# Mutating a minibinder against MJ1331

The target is the acylphosphatase-like domain of MJ1331 from Methanocaldococcus jannaschii: TYELRIYGNVECAEFIDKVESLGKLLDVNGVVYVYKDSVRILANFPNEKKRQLFKEIIKDLEDDGGLIKVERIEERDLNTYIEFPNGLNKIST

The starting binder has 63 residues: GPDVRIDKEEKDGILTVTFRYRDKNGEPQTQILQIPADNADMQEIIPLLARLLPKGMVRFRPQ

Predicted structure:
């Protein structure tokens, strides 16, 4: 299971909705939430190619007003398997 | 939200985290997570996992 931390102007609901929708498209299972100064994702990916594609698409996400800006994505392998049975879902913190 | 009891035991470099809670149907559940004791990234998310367990949003299956 991986942790992603996404930094930038990204804490709006529109960005999180786009991340959730991308996860459903790429068969990503996990949770997405805001914590401190980042959007964080705990996730399992079907394979390395989909993990890299997920990150690449997120890096280029923008809104209609050009306010969303991804500056940096940090990735960590948690070296532990957590099962997320319900796809990629946003959660409140 | 529902109370989750968290018990931690470290032995031989492995942290065993036991979560006791009631699921969405009110049924008592126990799930166990075993992690290397030096895995700070996993330890940081334990409180989040405790909130997600009663909602059925996470599970810990042996691999």
């Amino acid at each position: 299971t991986y942790e992603l931390r996404i930094y930038g102007n990204v804490e709006c609901a529109e960005f999180i909705d786009k991340v959730e929708s991308l996860g459903k498209l790429l068969d990503v299972n996990g949770v997405v939430y805001v914590y401190k100064d980042s959007v964080r994702i705990l996730a399992n990916f079907p394979n390395e190619k989909k993990r890299q594609l997920f990150k690449e698409i997120i890096k280029d996400l923008e809104d209609d007003g050009g306010l969303i800006k991804v500056e940096r994505i940090e990735e960590r392998d948690l070296n532990t398997y957590i099962e997320f049975p319900n796809g990629l879902n946003k959660i409140s913190t | 939200g529902p109370d989750v009891r968290i018990d931690k035991e470290e032995k031989d470099g492995i942290l065993t985290v036991t979560f006791r809670y009631r699921d969405k149907n009110g049924e008592p559940q126990t799930q166990i997570l075993q992690i290397p004791a030096d895995n700070a990234d996993m330890q940081e998310i334990i409180p989040l996992l405790a909130r997600l367990l009663p909602k059925g949003m996470v599970r810990f299956r042996p691999q």

The binder's helix lies across target strands bearing hydrophobic Val31, Tyr33 and Leu42, beside charged Glu3, Arg5 and Arg76. Its third strand and C-terminal loop meet a long target loop that includes Leu78, Thr80, Ile82 and Ile91. The structures and binding effects described here, however plausible, are computed rather than measured.

## Step 1: positions 44 and 57

Here Glu44 to Asp and Met57 to Leu are examined. Glu44 pairs with target Arg5 but sits near target Glu3, and Met57 rests on target Ile91. Predicted binding is essentially unaffected, so the starting design remains the parent.

Asp44 makes no lasting contact, and Leu57 only grazes the target loop. Losing an attraction and a repulsion together may roughly cancel.

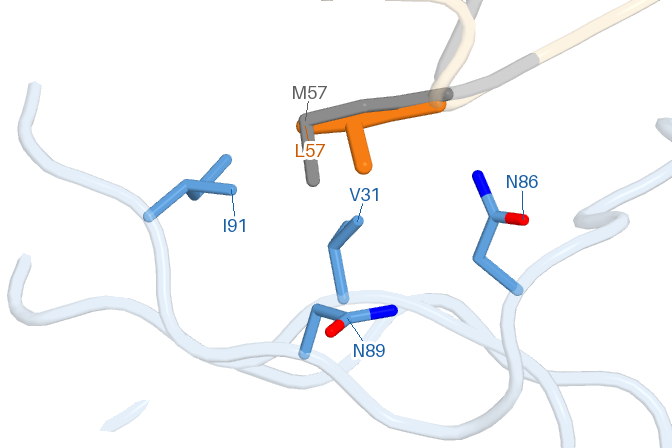
Met57 to Leu near target Asn86 and Ile91, with the old side chain gray, the new one orange and target residues blue. Only one of the repeated predictions is pictured each time, with dashes for its possible hydrogen bonds; some don't hold up in repeat predictions, and the text doesn't count them.

## Step 2: positions 41 and 45

Asp41 to Ala changes a residue salt-bridged to target Arg76, and Ile45 to Gln one lying against target Leu42. With both in place, predicted binding rises, and this becomes the parent.

Ala41 still touches target Arg76, while Gln45 spans target Leu42 and Leu78. The salt bridge seems dispensable, though either mutation could supply the gain.

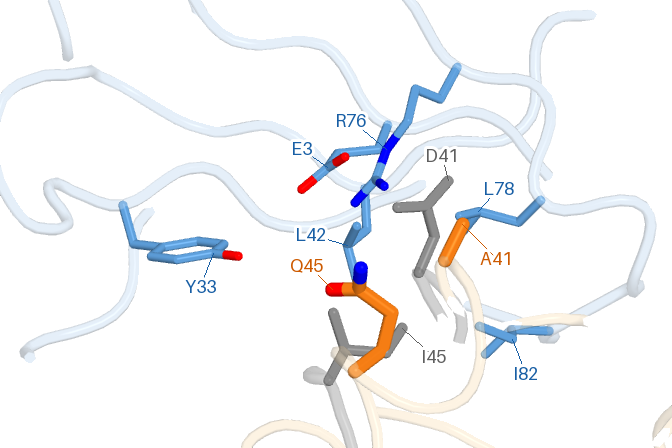
Ile45 to Gln and Asp41 to Ala, with target Leu42, Arg76 and Leu78.

## Step 3: positions 42 and 45

Next come Met42 to Ala and Gln45 to Asn. Met42 covers target Leu78, Thr80 and Ile82, and Gln45 meets target Leu42 and Leu78. If tested, the pair is expected to come out ahead of the parent, and it is carried forward.

Ala42 touches only target Leu78, and Asn45 hydrogen-bonds to target Glu3. Binder Gln34 gains a backbone hydrogen bond to target Thr80, while binder Pro36 and Asn39 reach target Asn79 and Asp77, respectively. Smaller side chains may let the binder settle closer.

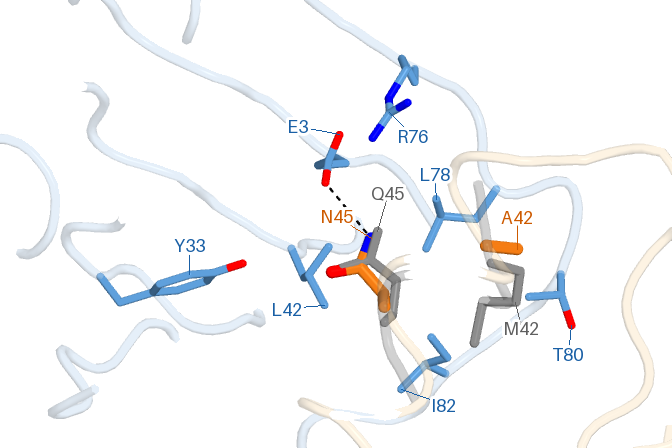
Gln45 to Asn and Met42 to Ala, with target Glu3, Leu78 and Thr80.

## Step 4: positions 48 and 51

This step examines Leu48 to Ile and Arg51 to Thr. Leu48 leans on target Tyr33, while Arg51 brushes target Ser92 and Thr93. Modelled binding is little affected, and the parent stays.

Ile48 adds target Ile91, and Thr51 has no steady partner, suggesting that the arginine contributes little.

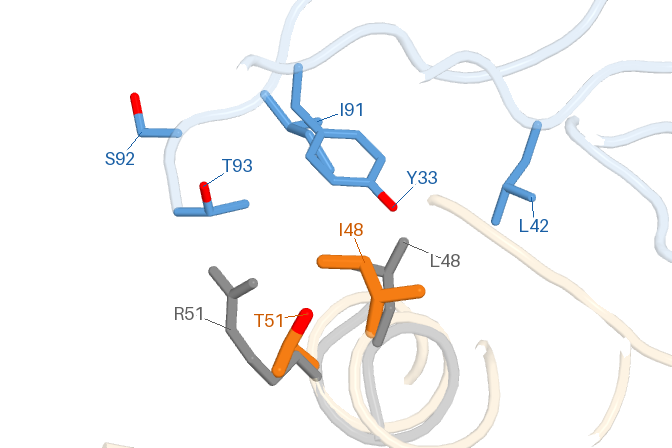
Leu48 to Ile and Arg51 to Thr, with target Tyr33, Ile91 and Thr93.

## Step 5: positions 41 and 42

Ala41 to Asp and Ala42 to Leu replace methyl groups touching target Arg76 and Leu78, respectively. With these in place, predicted binding falls sharply, and both are dropped.

Asp41 forms salt bridges with target Arg5 and Arg76 but approaches target Glu3. The new leucine reaches target Thr80, while binder residues 34 to 36 lose their loop contacts. Added bulk may wedge that strand away.

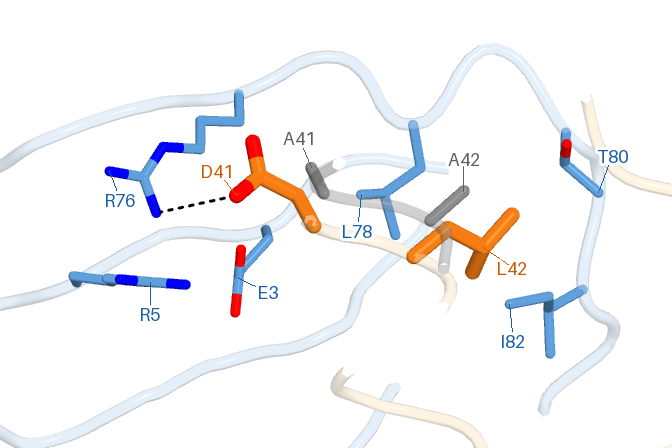
Ala41 to Asp and Ala42 to Leu, with target Arg5, Arg76 and Thr80.

## Step 6: positions 57 and 61

Met57 to Phe and Arg61 to Gln alter a contact with target Ile91 and a salt bridge to target Glu83. The variant is expected to come out level with the parent, which is kept.

Phe57 still meets target Ile91, and Gln61 hydrogen-bonds to target Glu83 and touches target Tyr81. These look like comparable exchanges.

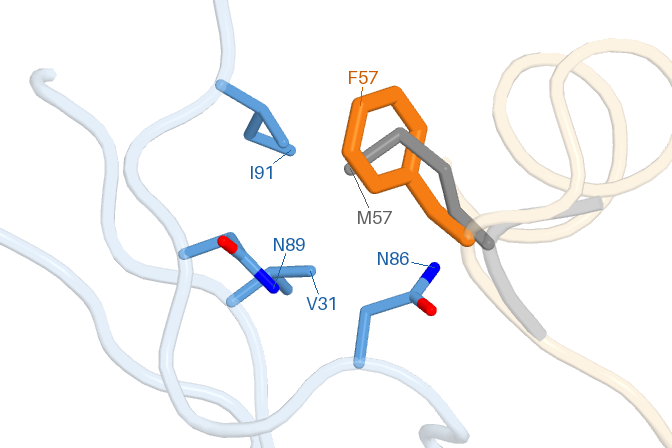
Met57 to Phe, with target Val31 and Ile91.

## Step 7: positions 52 and 58

Here the mutations are Leu52 to Tyr and Val58 to Lys. Leu52 sits against target Val31 and Ile91, and Val58 against target Ile82 and Phe84. Predicted binding is greatly diminished, and the parent stands.

The complex cannot be modelled reliably, so no contacts explain the result. Putting a hydroxyl-bearing ring and a charge on hydrophobic patches is a plausible cause.

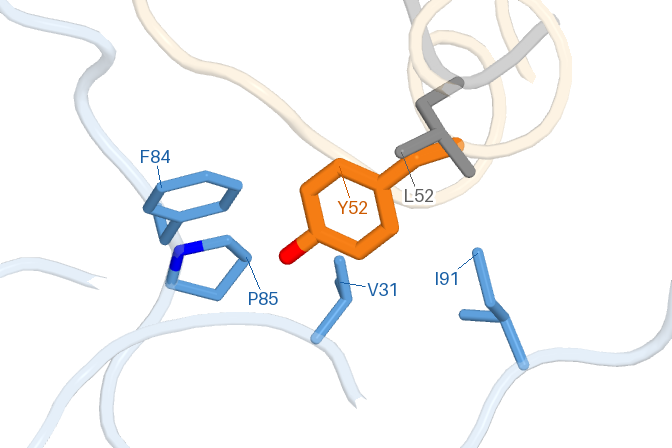
Leu52 to Tyr, with target Val31, Phe84 and Ile91.

## Step 8: positions 42 and 52

Ala42 to Phe changes the contact with target Leu78, and Leu52 to Met those with target Val31 and Ile91. With this pair in place, computed binding falls steeply, and neither is kept.

Met52 retains both partners. Phe42 lies on target Thr80 and Ile82, and binder residues 34 to 36 lose their contacts, as in step 5. That repetition points toward bulk at 42, without isolating it.

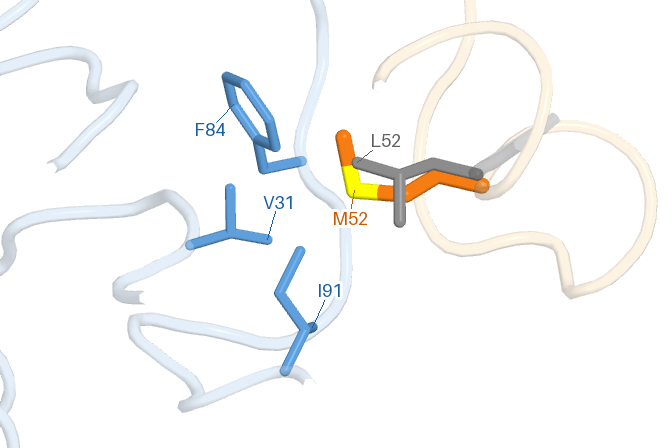
Leu52 to Met, with target Val31 and Ile91.

## Step 9: positions 27 and 35

Glu27 to Arg affects a residue with no steady target contact, and Ile35 to Phe one resting on target Thr80. The pair is predicted to come out slightly ahead, and becomes the parent.

Arg27 also finds no partner. Phe35 stays on target Thr80, and binder Leu33 now meets target Ile82. The strand may fit more snugly, though the charge reversal could also contribute.

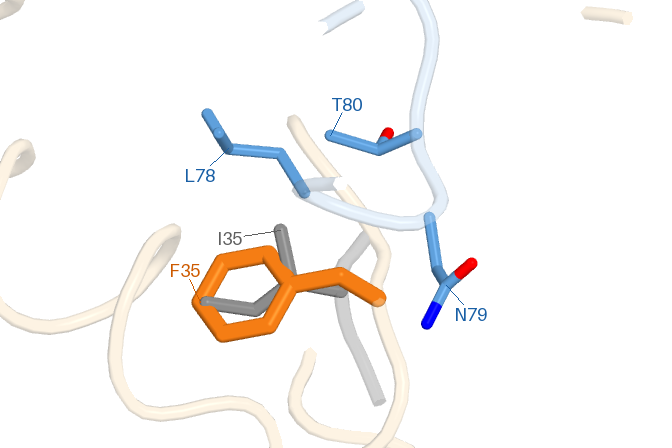
Ile35 to Phe, with target Leu78, Asn79 and Thr80.

## Step 10: positions 34 and 39

Gln34 to Arg and Asn39 to Ser are examined together. Gln34 has a backbone hydrogen bond to target Thr80, and Asn39 bonds to the backbone of target Asp77 and Leu78. Predicted binding is about unchanged, so the parent stays.

Arg34 preserves the backbone bond, and Ser39 keeps the one to target Leu78, which apparently suffices.

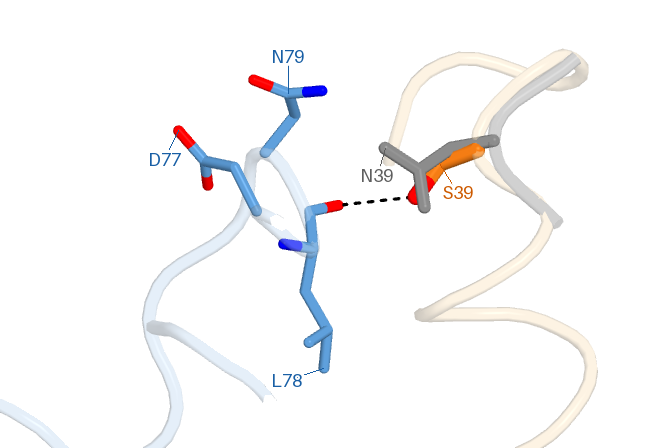
Asn39 to Ser, with target Asp77 and Leu78.

## Step 11: positions 51 and 57

Arg51 to Leu replaces a residue skimming the target's C-terminus, and Met57 to Tyr one touching target Ile91. With both in place, modelled binding stays level, and neither is adopted.

Leu51 meets target Thr93, and Tyr57 adds target Val31. Extra contact at this edge seems to bring little.

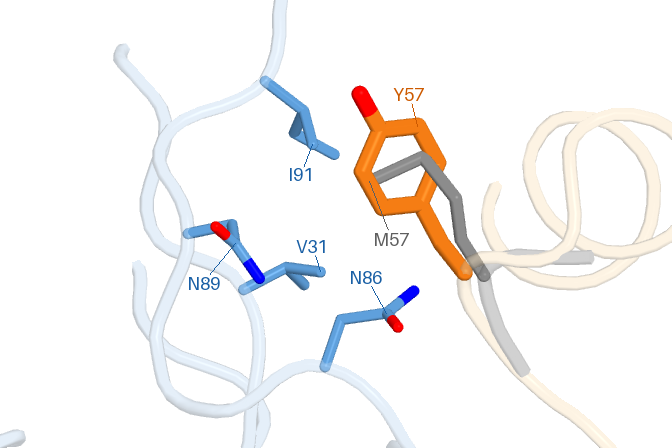
Met57 to Tyr, with target Val31 and Ile91.

## Step 12: positions 39 and 41

Asn39 to Met comes with Ala41 to Trp. Asn39 bonds to the target loop's backbone, and Ala41 now sits against target Arg76 and Leu78. If tested, this variant is expected to finish far behind the parent, and it is discarded.

Met39 lies on target Arg76 and Leu78 without those hydrogen bonds. Trp41 extends to target Glu3 and Leu42, binder Ala42 loses target Leu78, and binder Glu44 changes salt-bridge partners. The large ring may displace the helix.

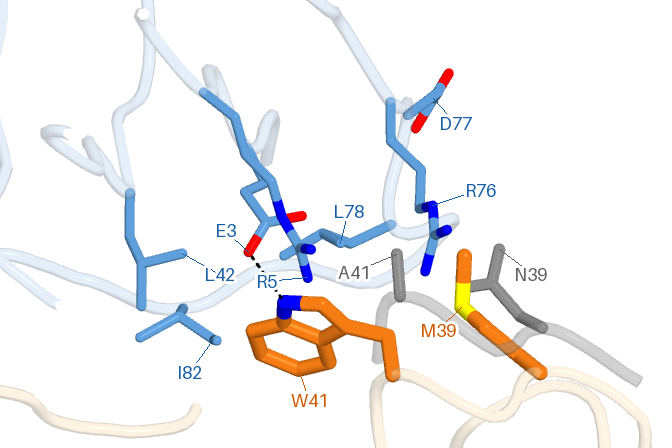
Ala41 to Trp and Asn39 to Met, with target Glu3, Arg76 and Leu78.

## Step 13: positions 48 and 52

Here Leu48 to Ile is examined with Leu52 to Trp. Leu48 contacts target Tyr33, and Leu52 contacts target Val31 and Ile91. Predicted binding is diminished, and the parent is retained.

Trp52 spreads onto target Tyr33 and Leu42, Ile48 hardly reaches target Tyr33, and binder Leu33 loses target Ile82. Since Ile48 is tolerated in step 4, crowding by tryptophan is the likelier cause.

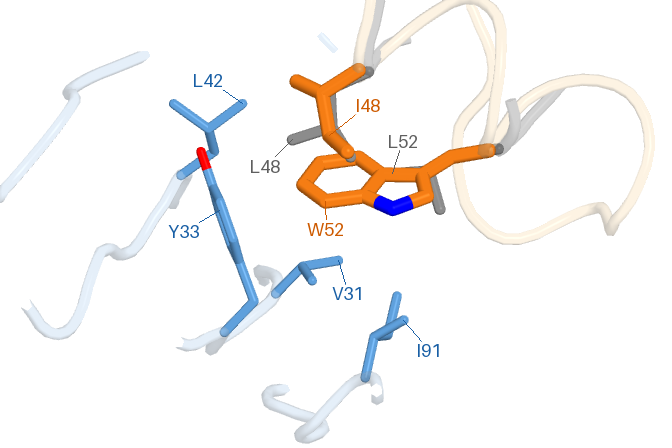
Leu52 to Trp and Leu48 to Ile, with target Val31, Tyr33 and Ile91.

## Step 14: positions 45 and 58

Asn45 to Gln and Val58 to Ile each add a carbon. Asn45 engages target Glu3 and Leu42, and Val58 meets target Ile82 and Phe84. With them in place, predicted binding holds level, and the parent stays.

All these contacts persist, and Gln45 adds target Leu78. Both sites seem to accept modest growth with unchanged chemistry.

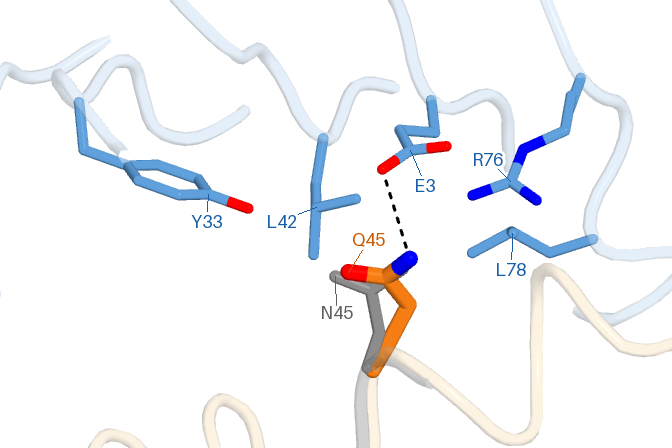
Asn45 to Gln, with target Glu3, Leu42 and Leu78.

## Step 15: positions 41 and 61

Ala41 to Glu changes the residue against target Arg76 and Leu78, and Arg61 to Asn the one paired with target Glu83. The variant is predicted to come out slightly behind the parent and is set aside.

Glu41 forms a salt bridge with target Arg76 as binder Glu44 loses its own, and Asn61 has no stable contact. One bridge seems merely traded while another disappears.

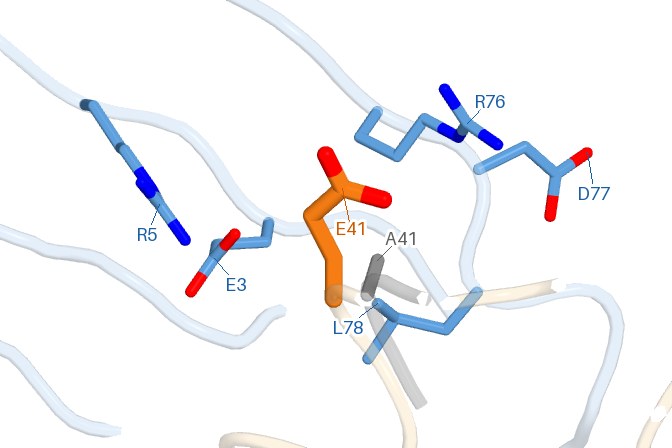
Ala41 to Glu, with target Arg76 and Leu78.

## Step 16: positions 48 and 58

This step examines Leu48 to Met, against target Tyr33, and Val58 to His, against target Ile82 and Phe84. Computed binding is strongly diminished, and both are dropped.

The new residues keep those partners, but binder Leu33 and Met57 lose target Ile82 and Ile91, respectively. Together with steps 7 and 14, this suggests that a polar side chain suits position 58 poorly, though Met48 may contribute.

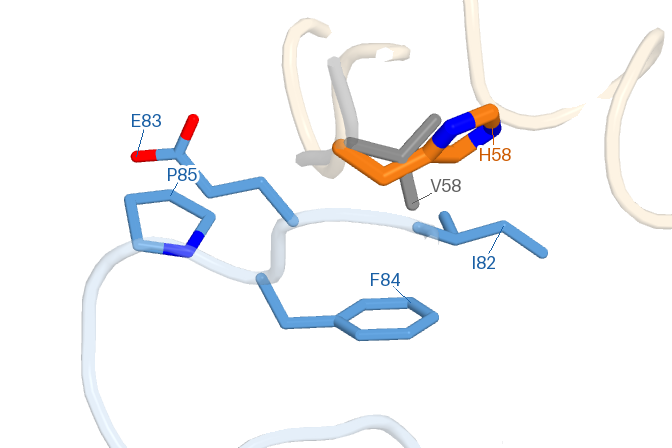
Val58 to His, with target Ile82 and Phe84.

## Step 17: positions 34 and 60

Gln34 to Thr alters the residue backbone-bonded to target Thr80, and Phe60 to Met one touching target Ile82. With both in place, predicted binding stays level, and the parent is kept.

Thr34 retains the bond, which appears indifferent to the side chain. Met60 makes no steady contact, so the ring probably matters little.

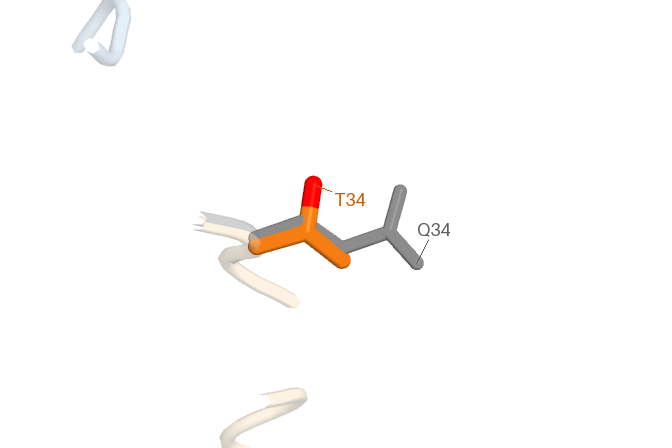
Gln34 to Thr, with no target residue near enough to draw.

## The resulting design

The best design comes from step 9 and is predicted to bind far better than the start. It carries Glu27 to Arg, Ile35 to Phe, Asp41 to Ala, Met42 to Ala and Ile45 to Asn.

Its sequence is: GPDVRIDKEEKDGILTVTFRYRDKNGRPQTQILQFPADNAAAQENIPLLARLLPKGMVRFRPQ

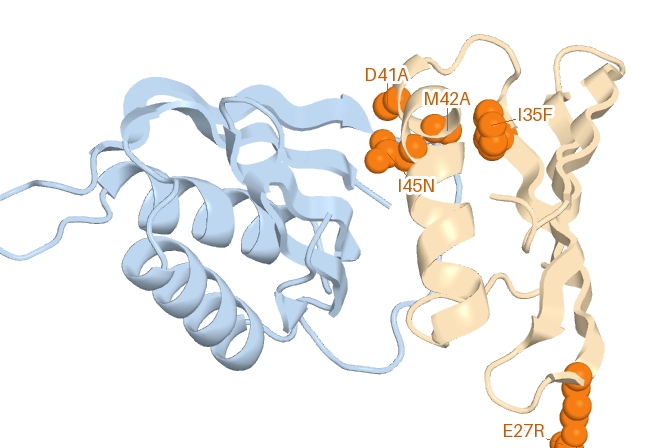
The final complex, with the target pale blue, the binder pale orange and side chains that differ from the start as orange spheres.

## What this target wants

Because every step pairs two mutations, preferences at single positions are inferences. The predictions favor alanine at binder positions 41 and 42, apparently letting residues 33 to 36 lie along the target loop around Thr80. They also favor hydrogen-bonding side chains nearby: Asn or Ser at 39 for the target backbone, and Asn or Gln at 45 for target Glu3.

For the hydrophobic patches, they favor moderate aliphatic residues: Leu at 48 on target Tyr33, Leu at 52 on target Val31 and Ile91, and Val or Ile at 58 on target Ile82 and Phe84. Binder Arg59, never varied, holds target Glu83 through both backbone and side chain, while positions 34, 51 and 57 are permissive.

The predictions argue against bulk at 41 or 42, large aromatics at 52 and polar residues at 58. In these models, an added salt bridge does not make up for losing the close fit along the target loop.